# A minibinder on the helical face of UPF0102 protein A6A05_13355

The surface covered by this 70-residue minibinder lay mostly along a helix of its target, the alphaproteobacterial UPF0102 protein A6A05_13355. Tryptophan and leucine side chains sat there among charged and polar neighbours, bordered by a loop and the beginning of a strand.

Target sequence: MSPTNHRRGTQAEDRAAWWLRLKGYSILARRYRAGRGSGGGEIDIVARRGGVIAFVEVKARSDADLAALAITPAQTRRIARGAEIFLAEHPELNDLTYRFDAILMAPGRLPRHIADAWRLET

Starting binder: QIREGTINITPDELEDLESLFDLELSTPDFIPALNEDGLITLRPFDNDDGDSIYAVVANAEGEERRVYLA

Predicted structure:
Amino acid sequence: MSPTNHRRGTQAEDRAAWWLRLKGYSILARRYRAGRGSGGGEIDIVARRGGVIAFVEVKARSDADLAALAITPAQTRRIARGAEIFLAEHPELNDLTYRFDAILMAPGRLPRHIADAWRLET
Amino acid sequence: QIREGTINITPDELEDLESLFDLELSTPDFIPALNEDGLITLRPFDNDDGDSIYAVVANAEGEERRVYLA
């Protein structure tokens, strides 16, 4: 156990953020939280490359990639609401497209970035 | 897929990168050069498959070291 209180996947998030920077993304936010009571969930990383904004979930699991992509409709809606609020707070980004990505992280393994990992379905 | 470009990082950030990916970019026989702003310039590349990334860093003599990050 490291000496700080960052064990909850913080090291995995740091590696994921570096991976995105090395792929040419700018990190716009980390652990973004919409206001209390908004219905928005926390977004691990918000990143931009060119005309695309990626709202990224970092999955720090040893499970197969398929399990990492299994996400409930309620969780999806919360992430989408957080993204909507982020975009409302940054109107200079209105002309960009956005997508929802996953980065799969496990100890001793290379990051796996899955672009457009999930979409909003109703 | 990483496009052509560079990123400029502090020596502390280089240490973080080395630790997080178990790399040796700075060693006694290869000290990365600092630019005018005191930053280290990395030139990241990916392969055509997008499965790996490597970075090129130079020392003050202009020697380059290629280190695979994935």

The target helix presented Gln11, Asp14, Arg15, Trp18, Trp19, Arg21, Leu22 and Lys23, with Leu110, Pro111 and Arg112 alongside. All structures and binding effects described here were computed rather than measured. Each variant was made from the running best, and its replacements were carried forward only where stated.

## 1. P44V

Valine replaced Pro44 in the second strand of the starting binder, whose contacts could not be modelled reliably. Versus that design, the P44V variant was predicted to be by far the stronger binder. A defined complex emerged, with Val44 against target Leu22. Valine probably helped both by supplying nonpolar surface and by restoring the backbone NH that proline denies a strand. This variant became the running best.

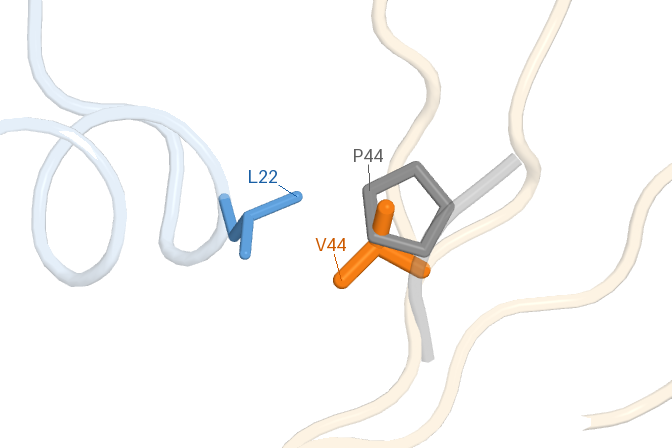
P44V beside target Leu22, with the old side chain in gray, the new one in orange and the target in blue. In every panel, a dashed line is a polar contact in that particular model; the discussion ignores those that don't recur across predictions.

## 2. E13F/D16V/L20W

In the binder's first helix, Glu13 lay against target Trp18 and formed a salt bridge with Arg21, while Asp16 grazed Trp18. Binder Leu20 covered Asp14, Arg15 and Trp18, with a backbone hydrogen bond to Arg15. When all three were replaced, predicted binding fell sharply. No dependable docking arrangement remained. The lost salt bridge or the bulky new rings may have been responsible, but their effects could not be separated.

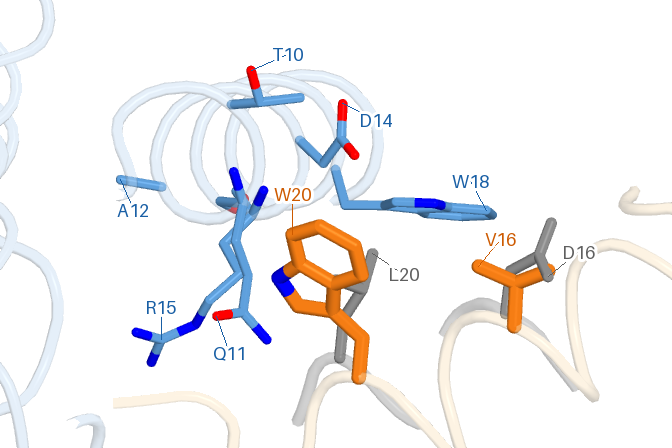
L20W and D16V, overlaid on the earlier design's pose, near target Gln11, Asp14, Arg15 and Trp18.

## 3. D51I

Isoleucine replaced Asp51, a binder loop residue that only brushed target Trp19 and the stretch from Leu110 to His113. The variant was expected to bind far less tightly than the running best. Its position on the target became uncertain. Asp51's faint contacts did not explain this; perhaps the loop needed aspartate to hold its shape.

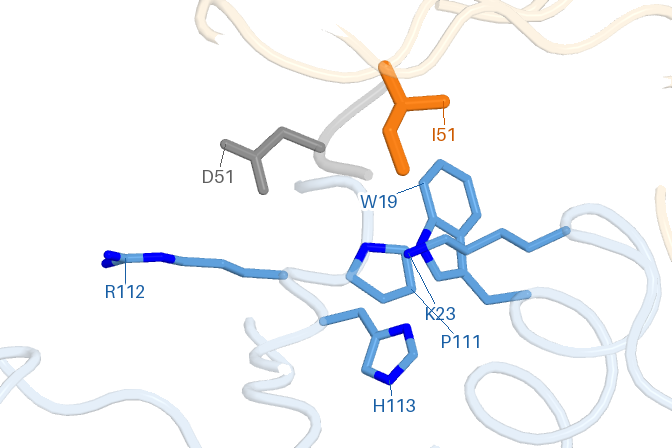
D51I with target Trp19, Lys23, Pro111, Arg112 and His113.

## 4. R3E

This replacement reversed the charge of Arg3, in the binder's first strand. The arginine had hydrogen-bonded to the backbone of target Leu22 and Lys23 and rested on Lys23, close to the like-charged Arg49. Against the running best, R3E was modelled as the weaker binder. Glu3 held no lasting contact, binder Leu20 lost its hydrogen bond to Arg15, and binder Phe21 left Trp19. Arginine's hydrogen bonds apparently outweighed any repulsion from Arg49.

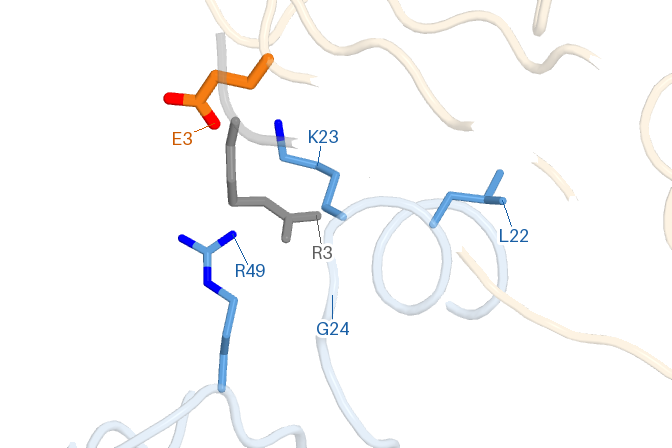
R3E with target Leu22, Lys23, Gly24 and Arg49.

## 5. L17I/L20F/L69F

Three binder leucines changed: helical Leu17 on target Trp18, helical Leu20 on Asp14, Arg15 and Trp18, and loop residue Leu69 on Trp19 and Leu22. With these replacements, computed binding stayed about level. Each new side chain kept the same partners, and binder Phe21 reached Leu22. These positions seemed to tolerate some variation in hydrophobic shape.

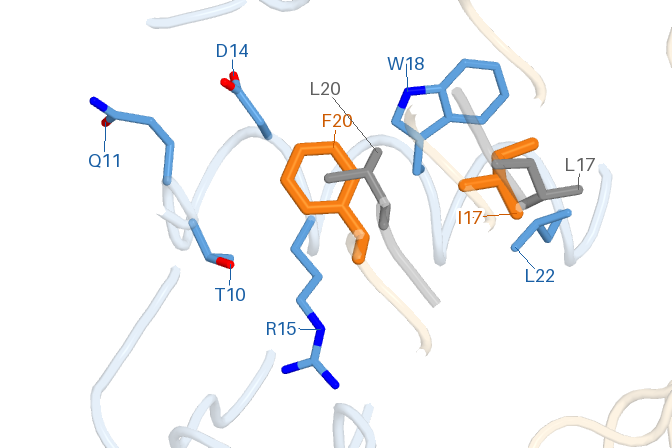
L20F and L17I facing target Asp14, Arg15, Trp18 and Leu22.

## 6. I53Y

Tyrosine replaced Ile53, which lay in the binder's third strand against target Trp19, Leu22 and Lys23. The variant was predicted to bind much less tightly than the running best. No trustworthy complex was obtained, possibly because the long, hydroxyl-tipped ring did not fit where compact isoleucine had.

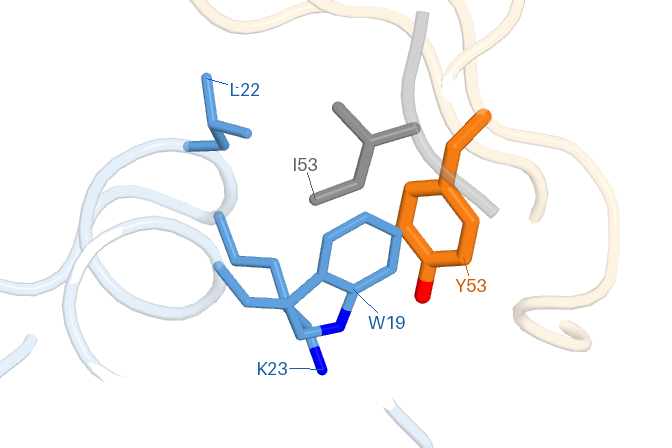
I53Y with target Trp19, Leu22 and Lys23.

## 7. V44L

Binder Val44, resting on target Leu22, was lengthened to leucine. Versus the running best, V44L was predicted to be the weaker binder. Leu44 still touched Leu22, so the contacts offered no explanation. Valine's β-branched shape may have suited the strand better than either leucine or proline.

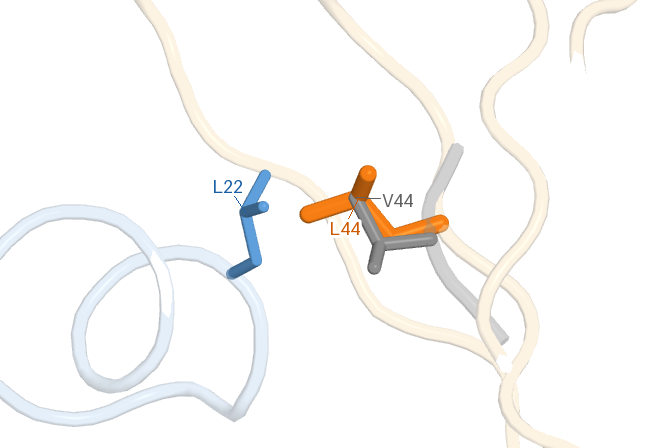
V44L beside target Leu22.

## 8. A55I

Isoleucine replaced Ala55, a residue of the binder's third strand with no persistent target contact. With this replacement, predicted binding went up. Ile55 reached target Leu22, although binder Ile53 lost touch with Lys23. The larger, strand-favoring side chain probably filled space that alanine had left empty. This variant became the running best.

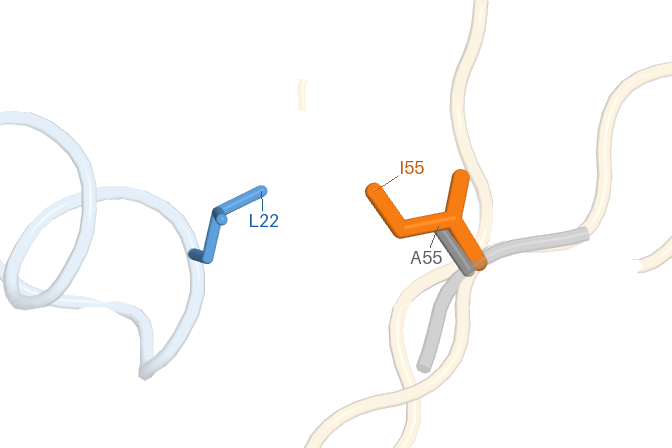
A55I beside target Leu22.

## 9. L17I

Binder Leu17, now touching both Trp18 and Leu22 of the target, was changed to isoleucine on its own. The variant was expected to bind about as well as the running best. Ile17 kept only Trp18, but binder Ile7, Ile53 and Leu69 picked up Leu22, Lys23 and Leu110 respectively, which may have compensated.

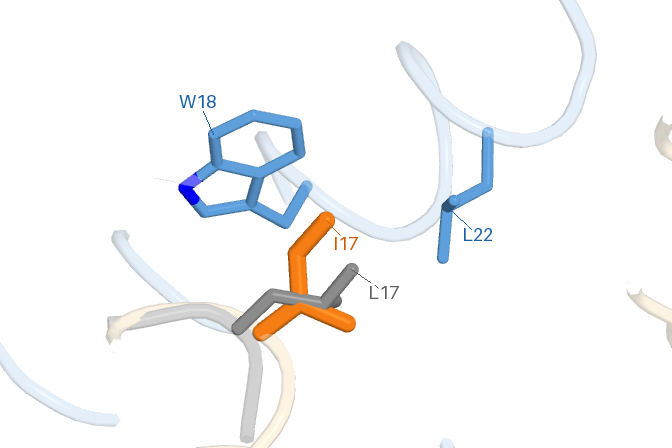
L17I with target Trp18 and Leu22.

## 10. I55V/L69Y/A70M

Before these replacements, binder Ile55 touched target Leu22, Leu69 lay on Trp19, and the terminal Ala70 skimmed Leu110. Relative to the running best, the variant was computed to be the weaker binder. Val55 fell short of the target, Tyr69 lay on Leu110 instead of Trp19, and Met70 remained marginal, while binder Ile7 gained Arg21. Losing the Leu22 contact at position 55 was a plausible cause, though no replacement was tested alone.

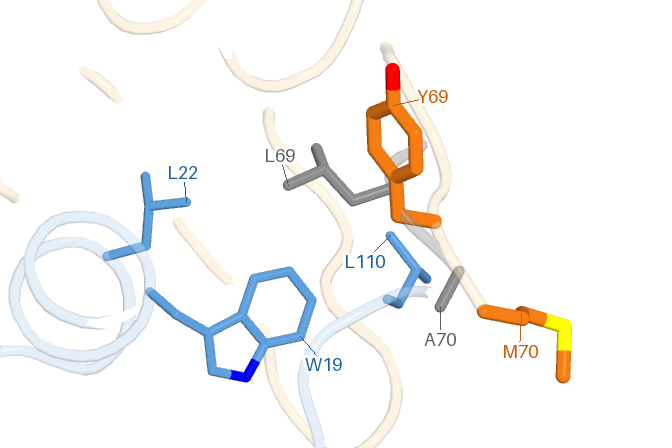
L69Y and A70M with target Trp19, Leu22 and Leu110.

## 11. L17R

Arginine took the place of binder Leu17, which sat against target Trp18 and Leu22. On this change, modelled binding dropped steeply. The binder could no longer be placed with confidence. Since isoleucine had been tolerated here, the likely cost was burying a long, charged side chain against nonpolar surface.

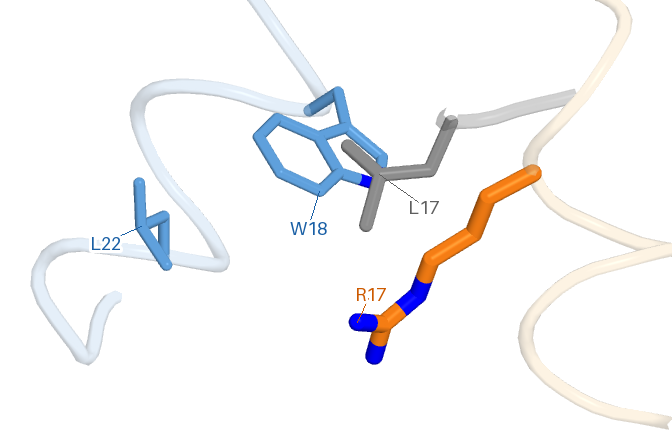
L17R with target Trp18 and Leu22.

## 12. D16E/D46V/S52V

In the binder, helical Asp16 grazed target Trp18, Asp46 in the second strand grazed Leu22 and Lys23, and loop residue Ser52 had no regular partner. The triple variant was expected to bind more tightly than the running best.

Glu16 lay against Trp18 and hydrogen-bonded to it, despite the nearby negative charge of target Asp14. Val46 only brushed Lys23, whereas Val52 covered Trp19, Leu22 and Lys23, taking over the first two from binder Ile53. Elsewhere, binder Ile7 reached Leu22, Phe21 reached Leu110, and Gly50 gained a backbone hydrogen bond to Lys23. The new nonpolar packing probably contributed, but the gain belonged to the set, and all three replacements were carried forward.

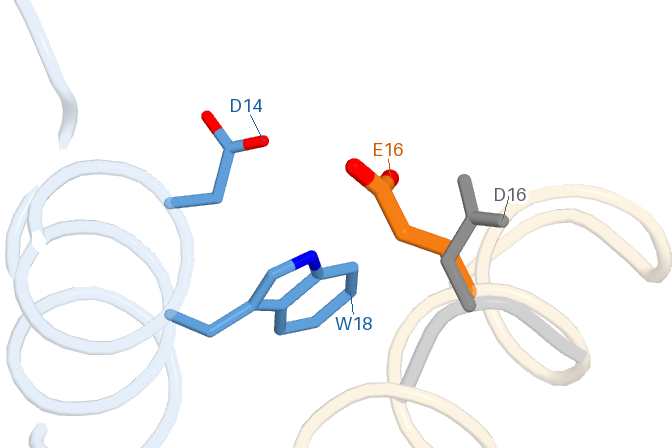
D16E with target Asp14 and Trp18.

## 13. E16S

Serine replaced binder Glu16, which was hydrogen-bonded to target Trp18 and close to Asp14. Versus the running best, E16S was predicted to be about an equally good binder. Ser16 scarcely reached Trp18. Relief of charge repulsion may have offset the lost contact, and the preceding gain apparently did not require glutamate.

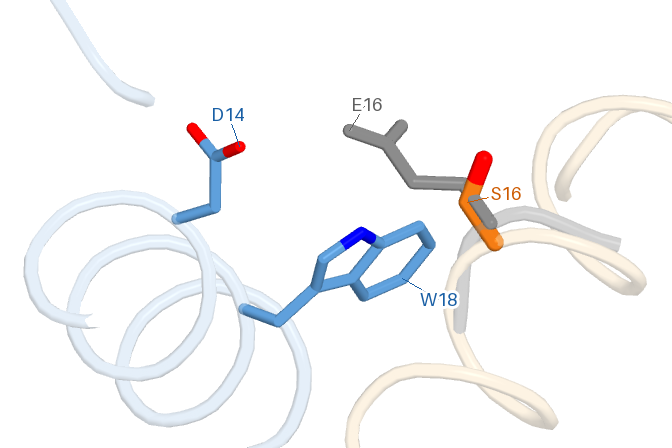
E16S with target Asp14 and Trp18.

## 14. G50D

Aspartate replaced Gly50, a binder loop residue with a backbone hydrogen bond to target Lys23. With this replacement, predicted binding stayed essentially put. Asp50 kept that bond, leaned on Lys23 and formed salt bridges with Lys23 and Arg49, while binder Phe21 gained Trp18. The ion pairs perhaps only repaid the cost of shedding water and losing glycine's backbone freedom.

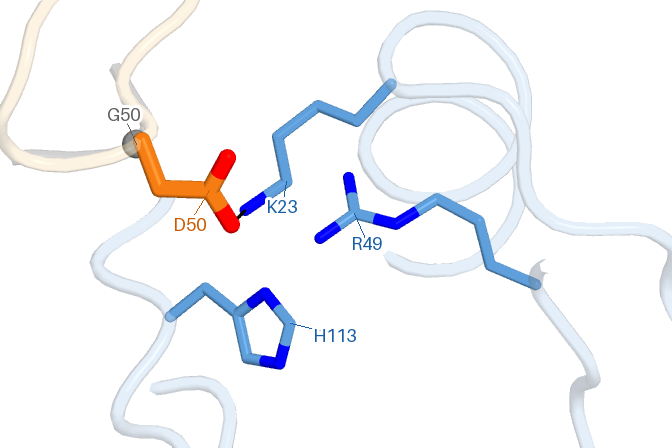
G50D with target Lys23, Arg49 and His113.

## 15. L69D

Binder Leu69, by now resting on target Leu110, was changed to aspartate. The variant was expected to bind far less tightly than the running best. Asp69 made no sustained contact, although binder Phe21 gained Trp18. As phenylalanine had been tolerated in an earlier combination, this position probably needed a nonpolar group, for the interface or for the binder's own fold.

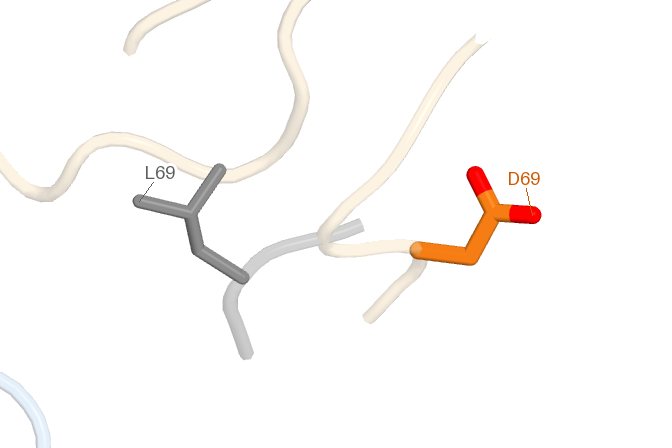
L69D, with the earlier binder overlaid on the new pose and no target residue near enough to draw.

## 16. L17V/L20E/D51A

Binder Leu17 touched target Trp18 and Leu22, Leu20 spanned Gln11, Asp14, Arg15 and Trp18, and Asp51 skimmed Trp19, Pro111 and Arg112. Versus the running best, the variant replacing all three was modelled as much the weaker binder. It had no reliable binding geometry. A shorter side chain at 17, a negative charge near target Asp14 and the removal of the loop aspartate could each have contributed.

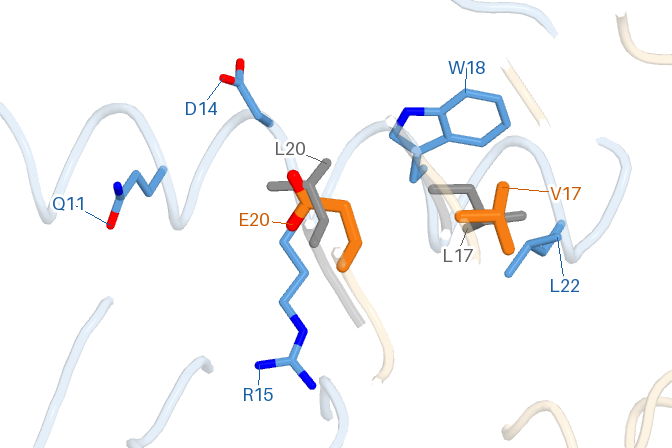
L20E and L17V with target Gln11, Asp14, Arg15, Trp18 and Leu22.

## What the target wants from a binder

The best design was variant 12, which carried D16E/P44V/D46V/S52V/A55I and was predicted to bind far better than the start, with a confidently modelled interface.

Final binder: QIREGTINITPDELEELESLFDLELSTPDFIPALNEDGLITLRVFVNDDGDVIYIVVANAEGEERRVYLA

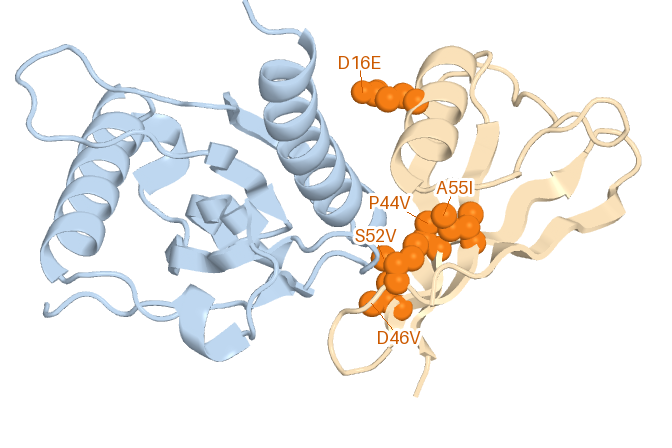
The final complex, with the target in pale blue, the binder in pale orange and the side chains that differ from the start as orange spheres.

The predictions favored nonpolar cover over target Trp18, Trp19 and Leu22. Around Leu22 they preferred β-branched binder residues: valine at 44, isoleucine at 55 and, as part of a joint change, valine at 52. Binder Ile7, Ile9, Leu17, Leu20 and Phe21 extended the cover along the target helix, and Leu69 met Leu110. Positions 17, 20 and 69 accepted some other hydrophobic side chains without predicted gain.

Among polar binder residues, the predictions favored keeping Arg3 and Asp51. Glu13 paired with target Arg21 but was never varied alone, and extra polar contacts at 16 and 50 brought no clear benefit. The predictions disfavored charge at 17 or 69, tyrosine at 53, proline or leucine at 44, and the combinations that placed tryptophan or glutamate at 20.